Substitutions in a minibinder against a bacterial DUF4365 protein

Our target is a bacterial DUF4365 domain-containing protein, possibly just one domain of it: MAVQLPQRPRAHELEVQSENFFWQNLPAGWICDKPQHDYGVDLRLGLTTDGQITGQQLVVQLKASEIANAADYVVVRLEVTTLALLRQMLEVAILVKYIAAEREAYWLLLKDFTAEPMGGQRTVSVRIPKVNRLSANPWPFIGQHVQAVHFRKLNANRPGHPQQ

We start from this 86-residue minibinder: VKILNNIVFIQVDADDLEVEAQDAADDFAQDHDDDDDDGDGVGSVIVIIVDDDDEVYAYRAYMFFEYDDDDGSRRLIEIRVERIPV

Backbone model:
């Protein structure tokens, strides 16, 4: 019998599975980086068009669960401080929940979560509709939003504007 | 020595409490990968929920596991929740 080796914790395996699934569903040529020192940002995406780096960026909070409930949504529980950080960022943020038993992930643009946490609350629960399947190629839709936000930032930084 | 039940506390809006209880149990199983059942493939946790009206609800979540014969690891395959008295 082979030498007994350390067993990988299931939570670590699940995290790796969720990241692999996410990576495999990205548009070809998009850049995906895992930040070394970020709170509340698991992945940072750089969008490309026809092989060109566009400067458009997207940040991702990625969670995982083993199974889904019978409801038509999944939940992501976030630390209130993480939600606050993501809401203050200039980059577009998405929440993604991977469900291992389904081999599927569900996504939500953070802008579509408008609730405010109660006072004294440590965590907040965000509902992600099960119609928002990552495998259904939502990237043209998400990319349009990222592009719209990017153009607003370009206008704010345009040379010759009075409030630069 | 008496072994106490595992208890998880969450504060959420009081919409679909069973969904919240199930998700909290899934998180518990991930965080306690090797110590929350007796080896028979069934574990449980009590989920205490406080809503935005300060109402308190309790659920017992039964977690059903399958064991991998190759590496001895377990995988959560089902959760059932039932409301219990506070």
């Amino acid at each position: 019998m082979a030498v007994q080796l350390p067993q990988r914790p299931r939570a670590h395996e699940l995290e790796v599975q969720s990241e692999n699934f996410f990576w495999q569903n990205l548009p070809a040529g998009w850049i995906c980086d895992k930040p070394q020192h970020d709170y509340g940002v698991d992945l940072r995406l750089g969008l490309t068009t026809d092989g060109q780096i566009t400067g458009q960026q997207l940040v991702v909070q990625l969670k995982a669960s083993e199974i889904a409930n019978a409801a038509d949504y999944v939940v992501v529980r976030l630390e209130v401080t993480t939600l606050a950080l993501l809401r203050q960022m200039l980059e577009v943020a998405i929440l993604v929940k991977y469900i291992a038993a389904e081999r599927e992930a569900y996504w939500l643009l953070l802008k579509d979560f408008t609730a405010e946490p109660m006072g004294g609350q440590r965590t907040v629960s965000v509902r992600i509709p099960k119609v928002n399947r990552l495998s259904a190629n939502p990237w043209p839709f998400i990319g349009q939003h990222v592009q719209a936000v990017h153009f607003r930032k370009l206008n704010a930084n345009r040379p010759g504007h009075p409030q630069q | 020595v008496k072994i106490l039940n595992n208890i998880v506390f969450i504060q959420v809006d009081a919409d679909d409490l069973e969904v919240e209880a199930q998700d909290a149990a899934d998180d518990f199983a991930q965080d306690h990968d090797d110590d929350d059942d007796d080896g028979d493939g069934v574990g449980s946790v009590i989920v205490i929920i406080v809503d935005d009206d300060d109402e308190v609800y309790a659920y017992r979540a039964y977690m059903f596991f399958e064991y991998d014969d190759d590496d001895g690891s377990r995988r959560l395959i089902e959760i059932r929740v039932e409301r219990i008295p506070v």

The site takes in the target's helical stretch around R10, the segment from A64 to R77, and the loop and strand from M118 to R127. The binder's acidic first helix lies along the middle segment, with strands and loops reaching the regions on either side. Every structure and verdict here reflects a prediction model's view of the interface, and none comes from the lab. We compare each variant with the parent sequence, the best design up to that point.

Variant 1. The change is A24T+R75V, and the predicted verdict is neutral for binding. In the binder's first helix, threonine adds a hydrogen bond to the target's R77, which alanine only brushes. In its fourth strand, position 75 trades a faint contact with the target's E66 for one with R10. Packing against the target's N69 is lost, perhaps offsetting the new bond. We keep the parent.

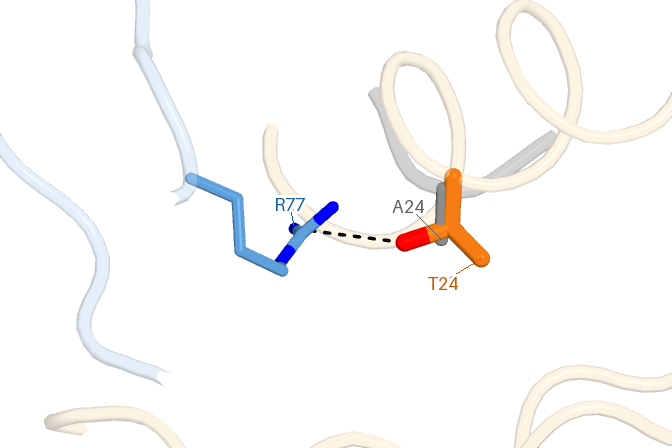
A24T beside the target's R77, with the old side chain gray, the new one orange and target residues blue. Here and below, any dashes link polar atoms that lie close in one sampled model; some don't hold up in repeat predictions, and the text doesn't count them.

Variant 2. With D33P, the binder may well hold the target just as before, according to the prediction. The loop aspartate rests against the target's R10 and hydrogen-bonds to its backbone, whereas proline merely grazes the target's P9. That bond seems dispensable here, though the binder's R75 may compensate by settling against R10. The parent stays.

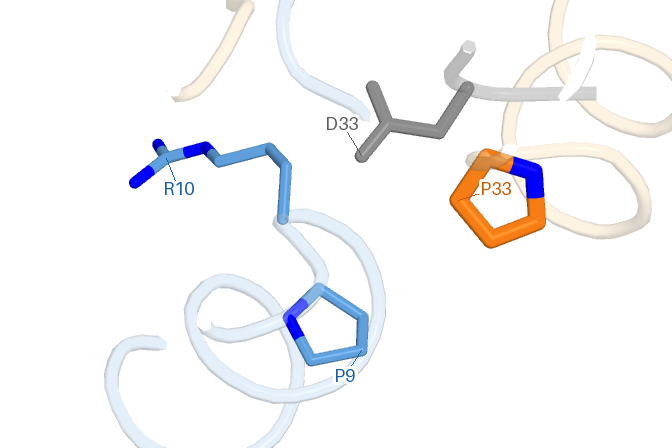
D33P with the target's P9 and R10.

Variant 3. The binder bearing V19I is predicted to stick better than the parent. Valine, in the first helix, lies against the target's N69 and Y73. Isoleucine keeps those contacts and also reaches the target's A71, so its extra carbon probably fills this patch more completely. The gain comes even though the binder's D15 loses its salt bridge to the target's R127. We carry V19I forward.

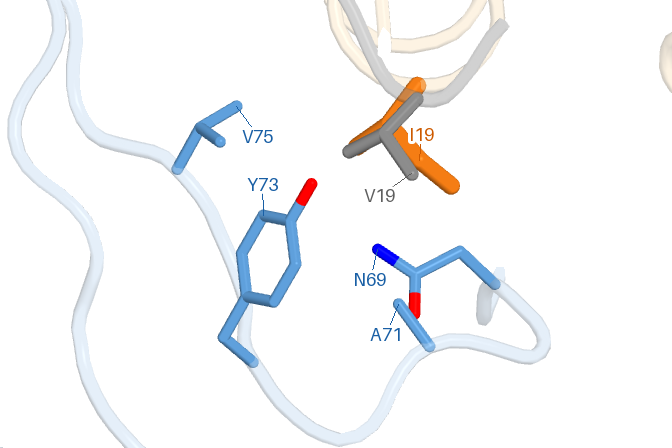
V19I among the target's N69, A71, Y73 and V75.

Variant 4. For D13N+A14Q+D52A, the computed verdict is neutral. All three sit in binder loops. Glutamine 14 meets the target's R127, where alanine has no steady partner, but asparagine 13 only skims the region around the target's Q121, and alanine 52 largely lets go of M118. Gains and losses may cancel, and the parent is unchanged.

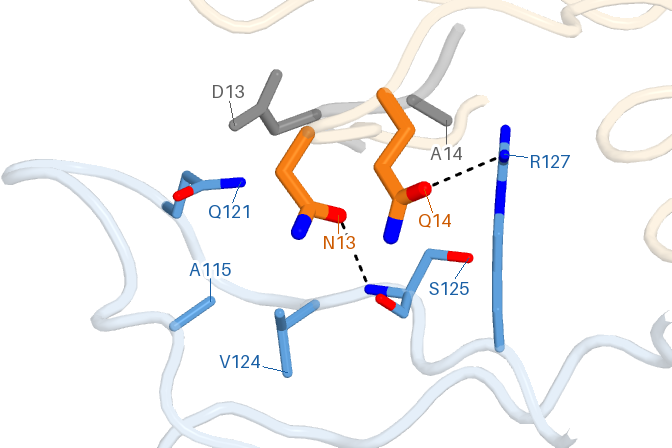
D13N and A14Q with the target's A115, Q121, V124, S125 and R127.

Variant 5. With D15Y+A24Q, we expect the binder to bind less avidly. Loop tyrosine 15 leans on the target's R127, and helix glutamine 24 lies along the target's R77 and hydrogen-bonds to it. Both original residues make only light contact, so the new interactions do not explain the decline. Removing a negative charge near an arginine is one possible cost. We set this variant aside.

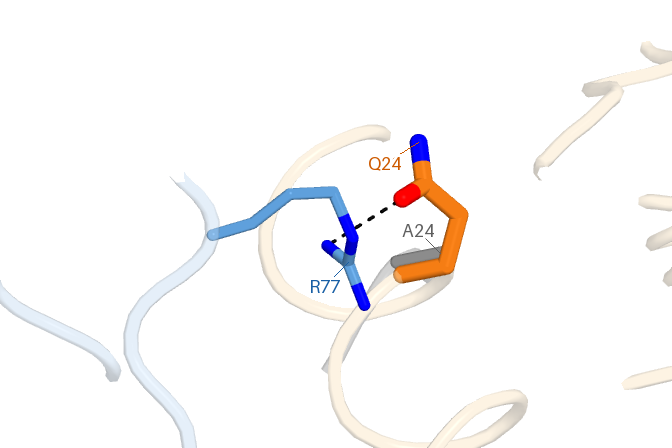
A24Q next to the target's R77.

Variant 6. The binder bearing A24V+E78I is predicted to stick far worse. In the parent, helix A24 brushes the target's R77 and fourth-strand E78 brushes its I67. The variant cannot be placed reliably, leaving no new contacts to read. Valine is a poor helix former, but similarly branched threonine is tolerated in variant 1, so we cannot simply blame position 24. Both substitutions are dropped.

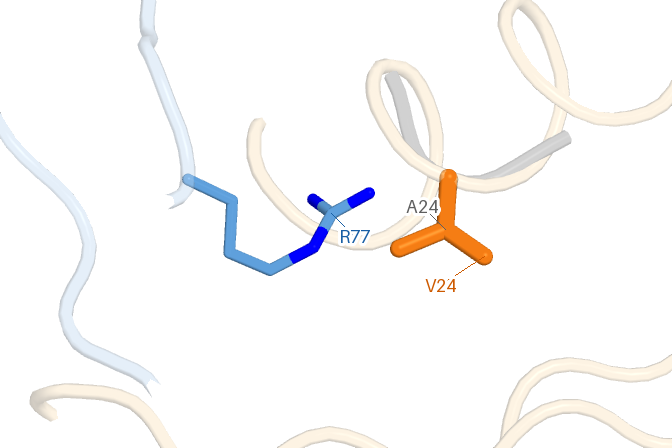
A24V and the target's R77, with the variant overlaid on the parent's pose.

Variant 7. The change V8I+Q11K+A14Q is predicted to stabilize binding. In the binder's first strand, position 8 has no steady target contact before or after. Glutamine 11 engages the target's Q121 to T123, while lysine shifts toward the loop, lying against M118 and Q121 and hydrogen-bonding to the backbone of G119 and Q121. Its long, amine-tipped chain plausibly suits a loop offering both greasy surface and carbonyls.

The binder's new Q14 hydrogen-bonds to the target's R127, which also gains bonds from binder residues D15 and E20. A14Q appears in neutral variant 4 as well, and we cannot divide the credit. All three enter the parent sequence.

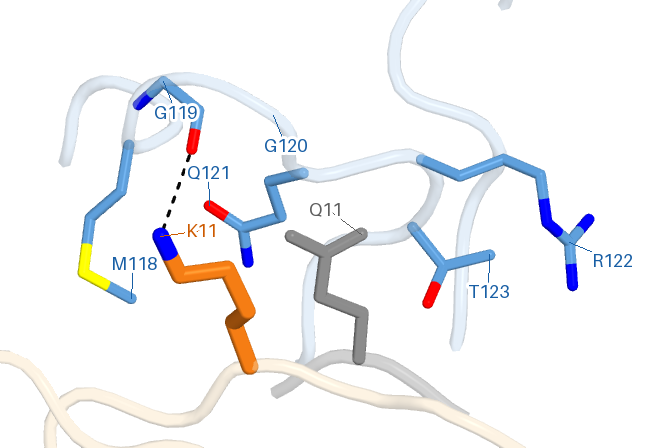
Q11K along the target's M118 to T123.

Variant 8. With D27N+D71E, the modelled binder holds on less avidly. Helix position 27 loses its charge and drifts from the target's R77 toward A64, while the binder's D23 loses its salt bridge to R77. Loop position 71 is already near the target's E13, and the longer glutamate now presses against that like charge. Poorer electrostatics at either place could be responsible. We keep the parent.

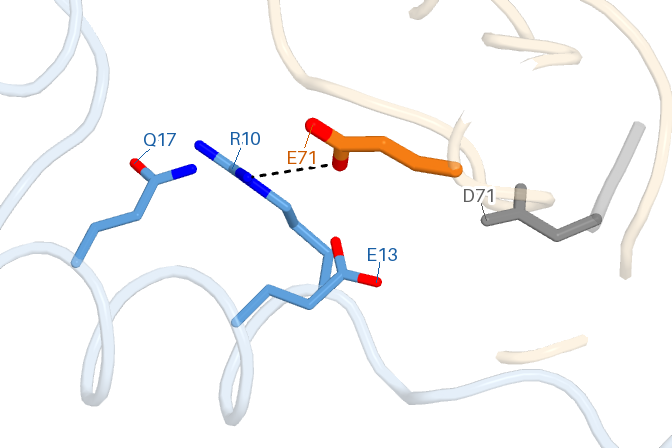
D71E near the target's R10, E13 and Q17, with the old binder overlaid on the new pose.

Variant 9. The binder bearing L76F+I79L sticks far worse in the prediction. Both positions lie in the fourth strand. Phenylalanine 76 retains leucine's contacts with the target's E66 and I67, while leucine 79 nearly loses isoleucine's contact with I67. Side-chain shape may matter here, although such modest contact changes hardly explain so large a fall. Neither is retained.

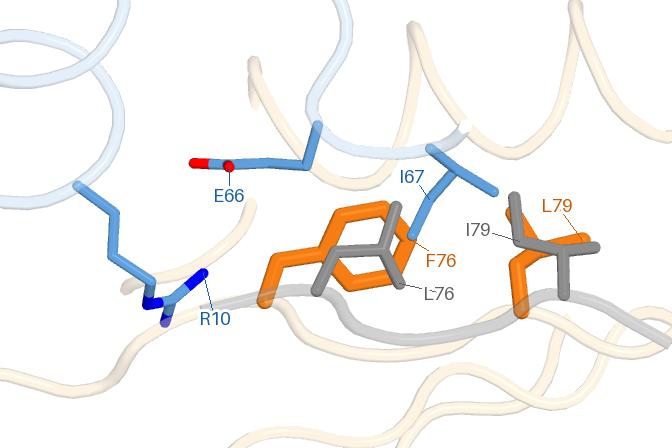
L76F and I79L with the target's R10, E66 and I67.

Variant 10. For E20F+A24D+R74Q, the predicted verdict is strongly destabilizing, and no dependable pose emerges. The parent's helix residue E20 forms salt bridges with the target's R77 and R127 and a hydrogen bond with S125, none of which a phenyl ring can reproduce. That makes it a likely suspect, since binder residues A24 and R74 touch the target only lightly, but nothing isolates it. The parent stands.

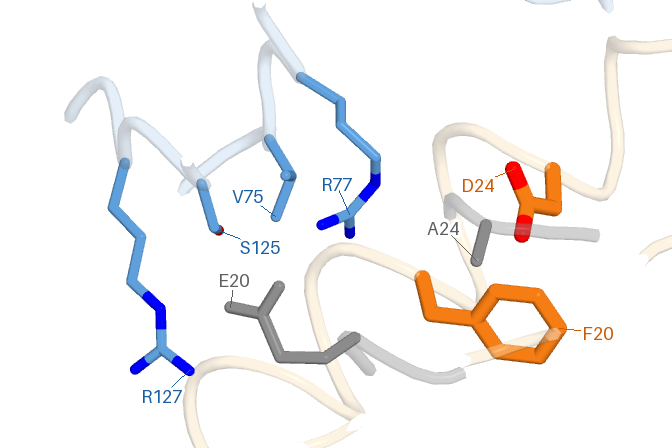
E20F and A24D with the target's V75, R77, S125 and R127, the variant overlaid on the parent's pose.

Variant 11. With K11E+A24P, the binder is expected to bind less avidly. Glutamate 11 keeps contact with the target's Q121 and bonds to T123 and R77, but gives up lysine's hold on M118 and G119. Proline 24 loses touch with the target and may distort the binder's helix. Either could account for the decline, and we discard the pair.

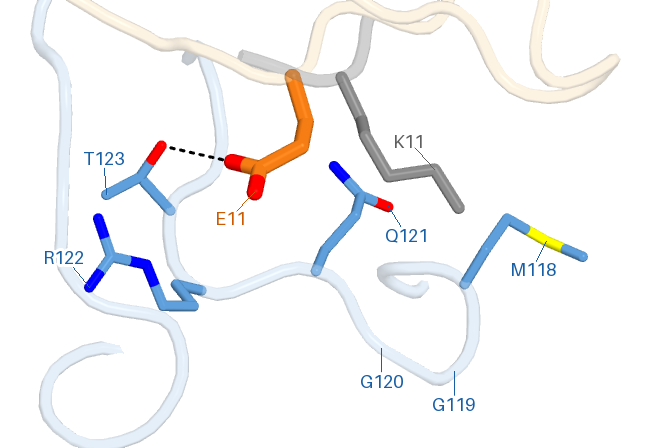
K11E beside the target's M118 to T123.

Variant 12. The binder bearing I10S is predicted to stick worse. This first-strand isoleucine lies against the target's R77, whereas serine finds no steady partner. The binder's neighbouring K11 also loses its contacts with the target's M118 and G119 and its backbone bond to Q121. Isoleucine therefore seems to help position the strand, beyond making its own contact. We keep I10.

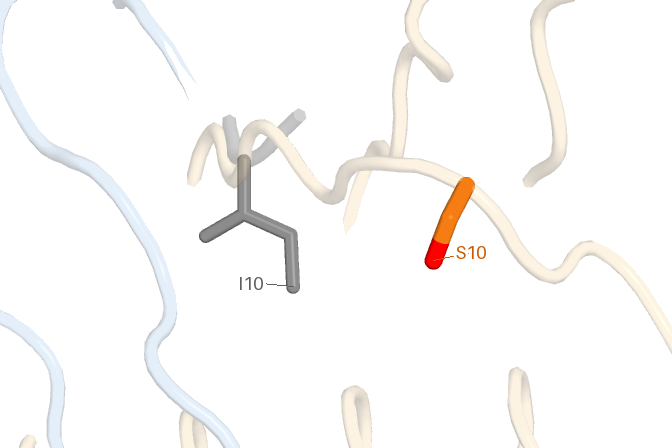
I10S, with the old binder overlaid on the new pose and no target residue near enough to draw.

Variant 13. The change is D23A+R75Y, and the computed verdict is stabilizing. Helix position 23 gives up salt bridges to the target's R77 and K97 but still rests on the target's V75, a nonpolar surface that may suit alanine better. In the fourth strand, the binder's R75 pairs with the target's E66 but also sits close to the like-charged R10. Tyrosine removes that repulsion and lies against R10.

So a design can shed salt bridges and still improve, though we cannot say which substitution drives this. Both go forward.

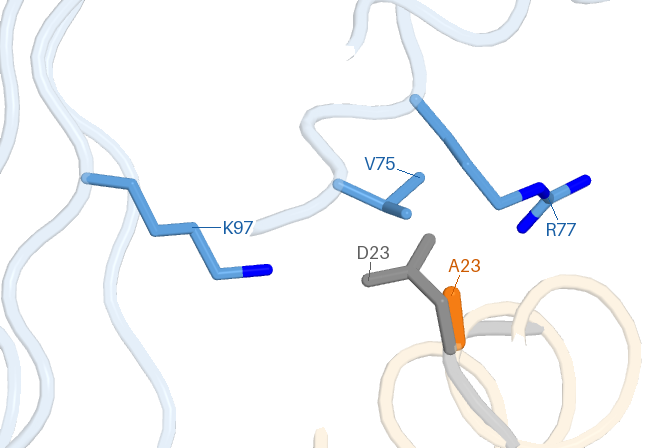
D23A with the target's V75, R77 and K97.

Variant 14. With K11G+Y67F+R74G, the binder is predicted to bind far less avidly, and its placement becomes uncertain. Glycine removes the side chain that meets the target's M118 loop. The binder's Y67 has no steady target contact to lose, and its R74 only grazes the target's Q7 and R10. Glycines may also loosen the binder's strands. We keep the parent.

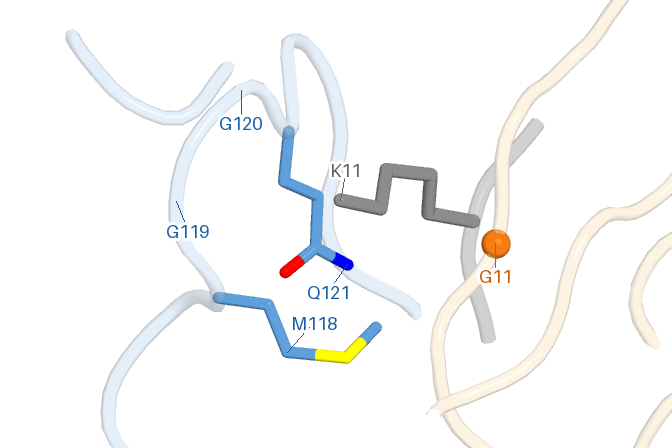
K11G and the target's M118 to Q121, with the variant overlaid on the parent's pose.

Variant 15. The binder bearing K11P+Q30N+R74S is modelled as sticking worse, in a shifted pose. Helix asparagine 30 preserves glutamine's hydrogen bond to the backbone of the target's A64, and strand position 74 remains marginal. The clearest loss is at binder position 11, where proline, lacking both lysine's reach and a backbone NH, makes no steady target contact. None of these is kept.

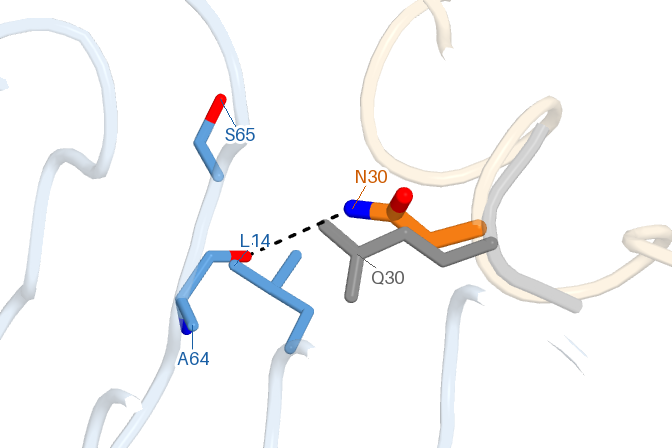
Q30N with the target's L14, A64 and S65.

Variant 16. For Q30L+D52Y+L76I, the predicted verdict is destabilizing. Leucine 30 meets the target's L14 but cannot supply glutamine's hydrogen bond to A64. Loop tyrosine 52 makes fuller contact with the target's M118, while the binder's K11 loses its bond to nearby G119. Isoleucine 76 keeps the target's E66 but loses I67. The added packing apparently fails to cover these losses, so the parent stays.

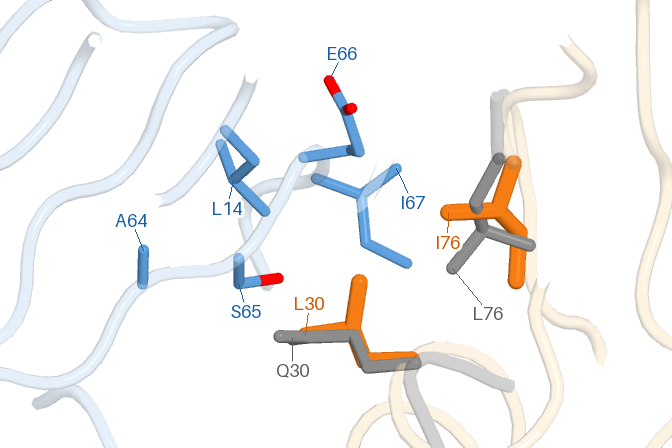
Q30L and L76I with the target's L14 and A64 to I67.

Variant 17. With Q22N, we expect far weaker binding, and the model finds no reliable arrangement. In the parent, this helix glutamine hydrogen-bonds to the backbone of the target's A68 and lies against N69. Asparagine offers the same amide on a chain one carbon shorter, which suggests that reach is what matters. Q22 is retained.

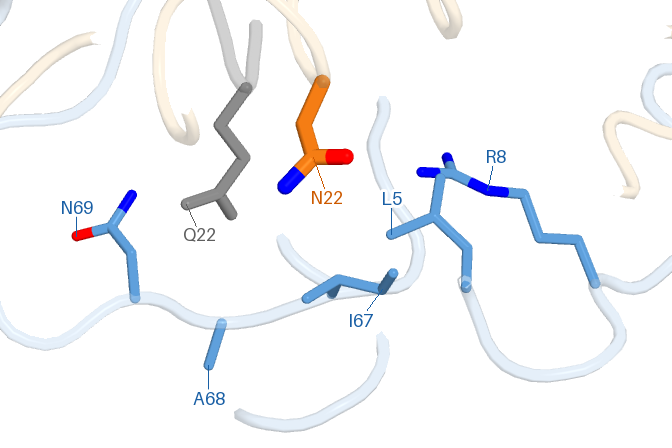
Q22N among the target's L5, R8, I67, A68 and N69.

Variant 18. The binder bearing K11L+E78K is predicted to stick far worse. Neither new strand residue touches the target steadily. Leucine fails to replace lysine's contacts with the target's M118 loop, perhaps because it is shorter and lacks the amine. The binder's E78 has little direct contact to lose, yet variant 6 also replaces it and falls sharply, hinting at an indirect role. We reject the pair.

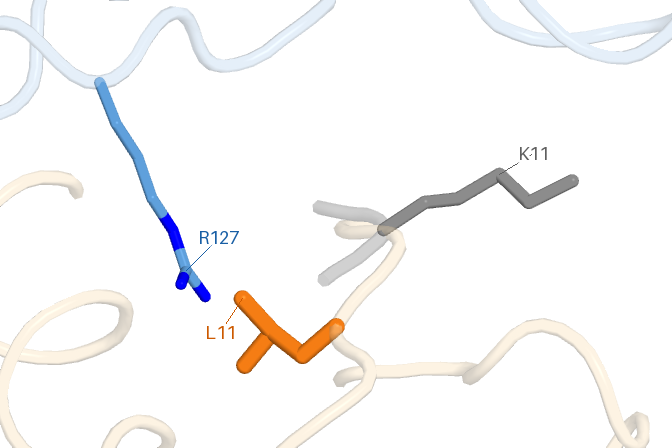
K11L and the target's R127, with the old binder overlaid on the new pose.

The best design is variant 13, which carries V8I+Q11K+A14Q+V19I+D23A+R75Y. It is predicted to bind far better than the starting design, with a confidently modelled interface. Here is its sequence: VKILNNIIFIKVDQDDLEIEAQAAADDFAQDHDDDDDDGDGVGSVIVIIVDDDDEVYAYRAYMFFEYDDDDGSRYLIEIRVERIPV

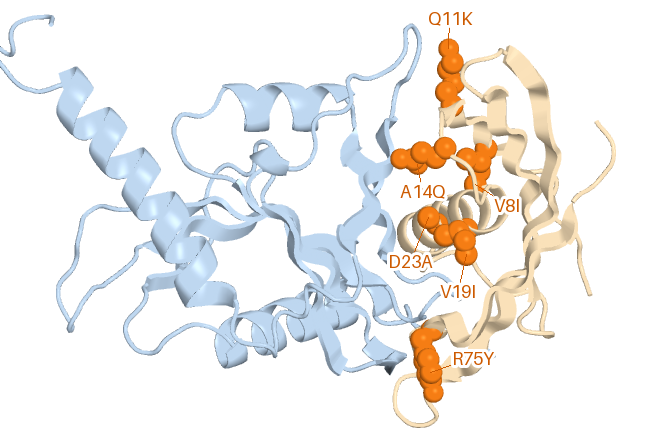
The final complex, with the target pale blue, the binder pale orange and the side chains that differ from the start as orange spheres.

What, then, does this target want? Along the binder's first helix, the predictions favor isoleucine at 19 to cover the target's N69, A71 and Y73, and glutamine at 22 to reach the backbone of A68. Together with isoleucine at 10 in the first strand, these preferences rest on single substitutions, our clearest evidence.

The rest comes from combined changes and final contacts. The predictions favor lysine at binder position 11 for the target's M118 loop, and glutamine at 14 with acids at 15, 16 and 20 around the target's R127. They favor small residues at 23 and 24, an acid at 27 facing the target's R77, and an amide at 30 for the backbone of A64. In the binder's fourth strand, they favor tyrosine at 75 against the target's R10, with L76 and I79 against its I67.

They argue against shortening binder residues 10 or 22, and more tentatively against replacing K11, E20 or E78, reshaping the side chains at 76 and 79, or pushing an acid toward the target's E13.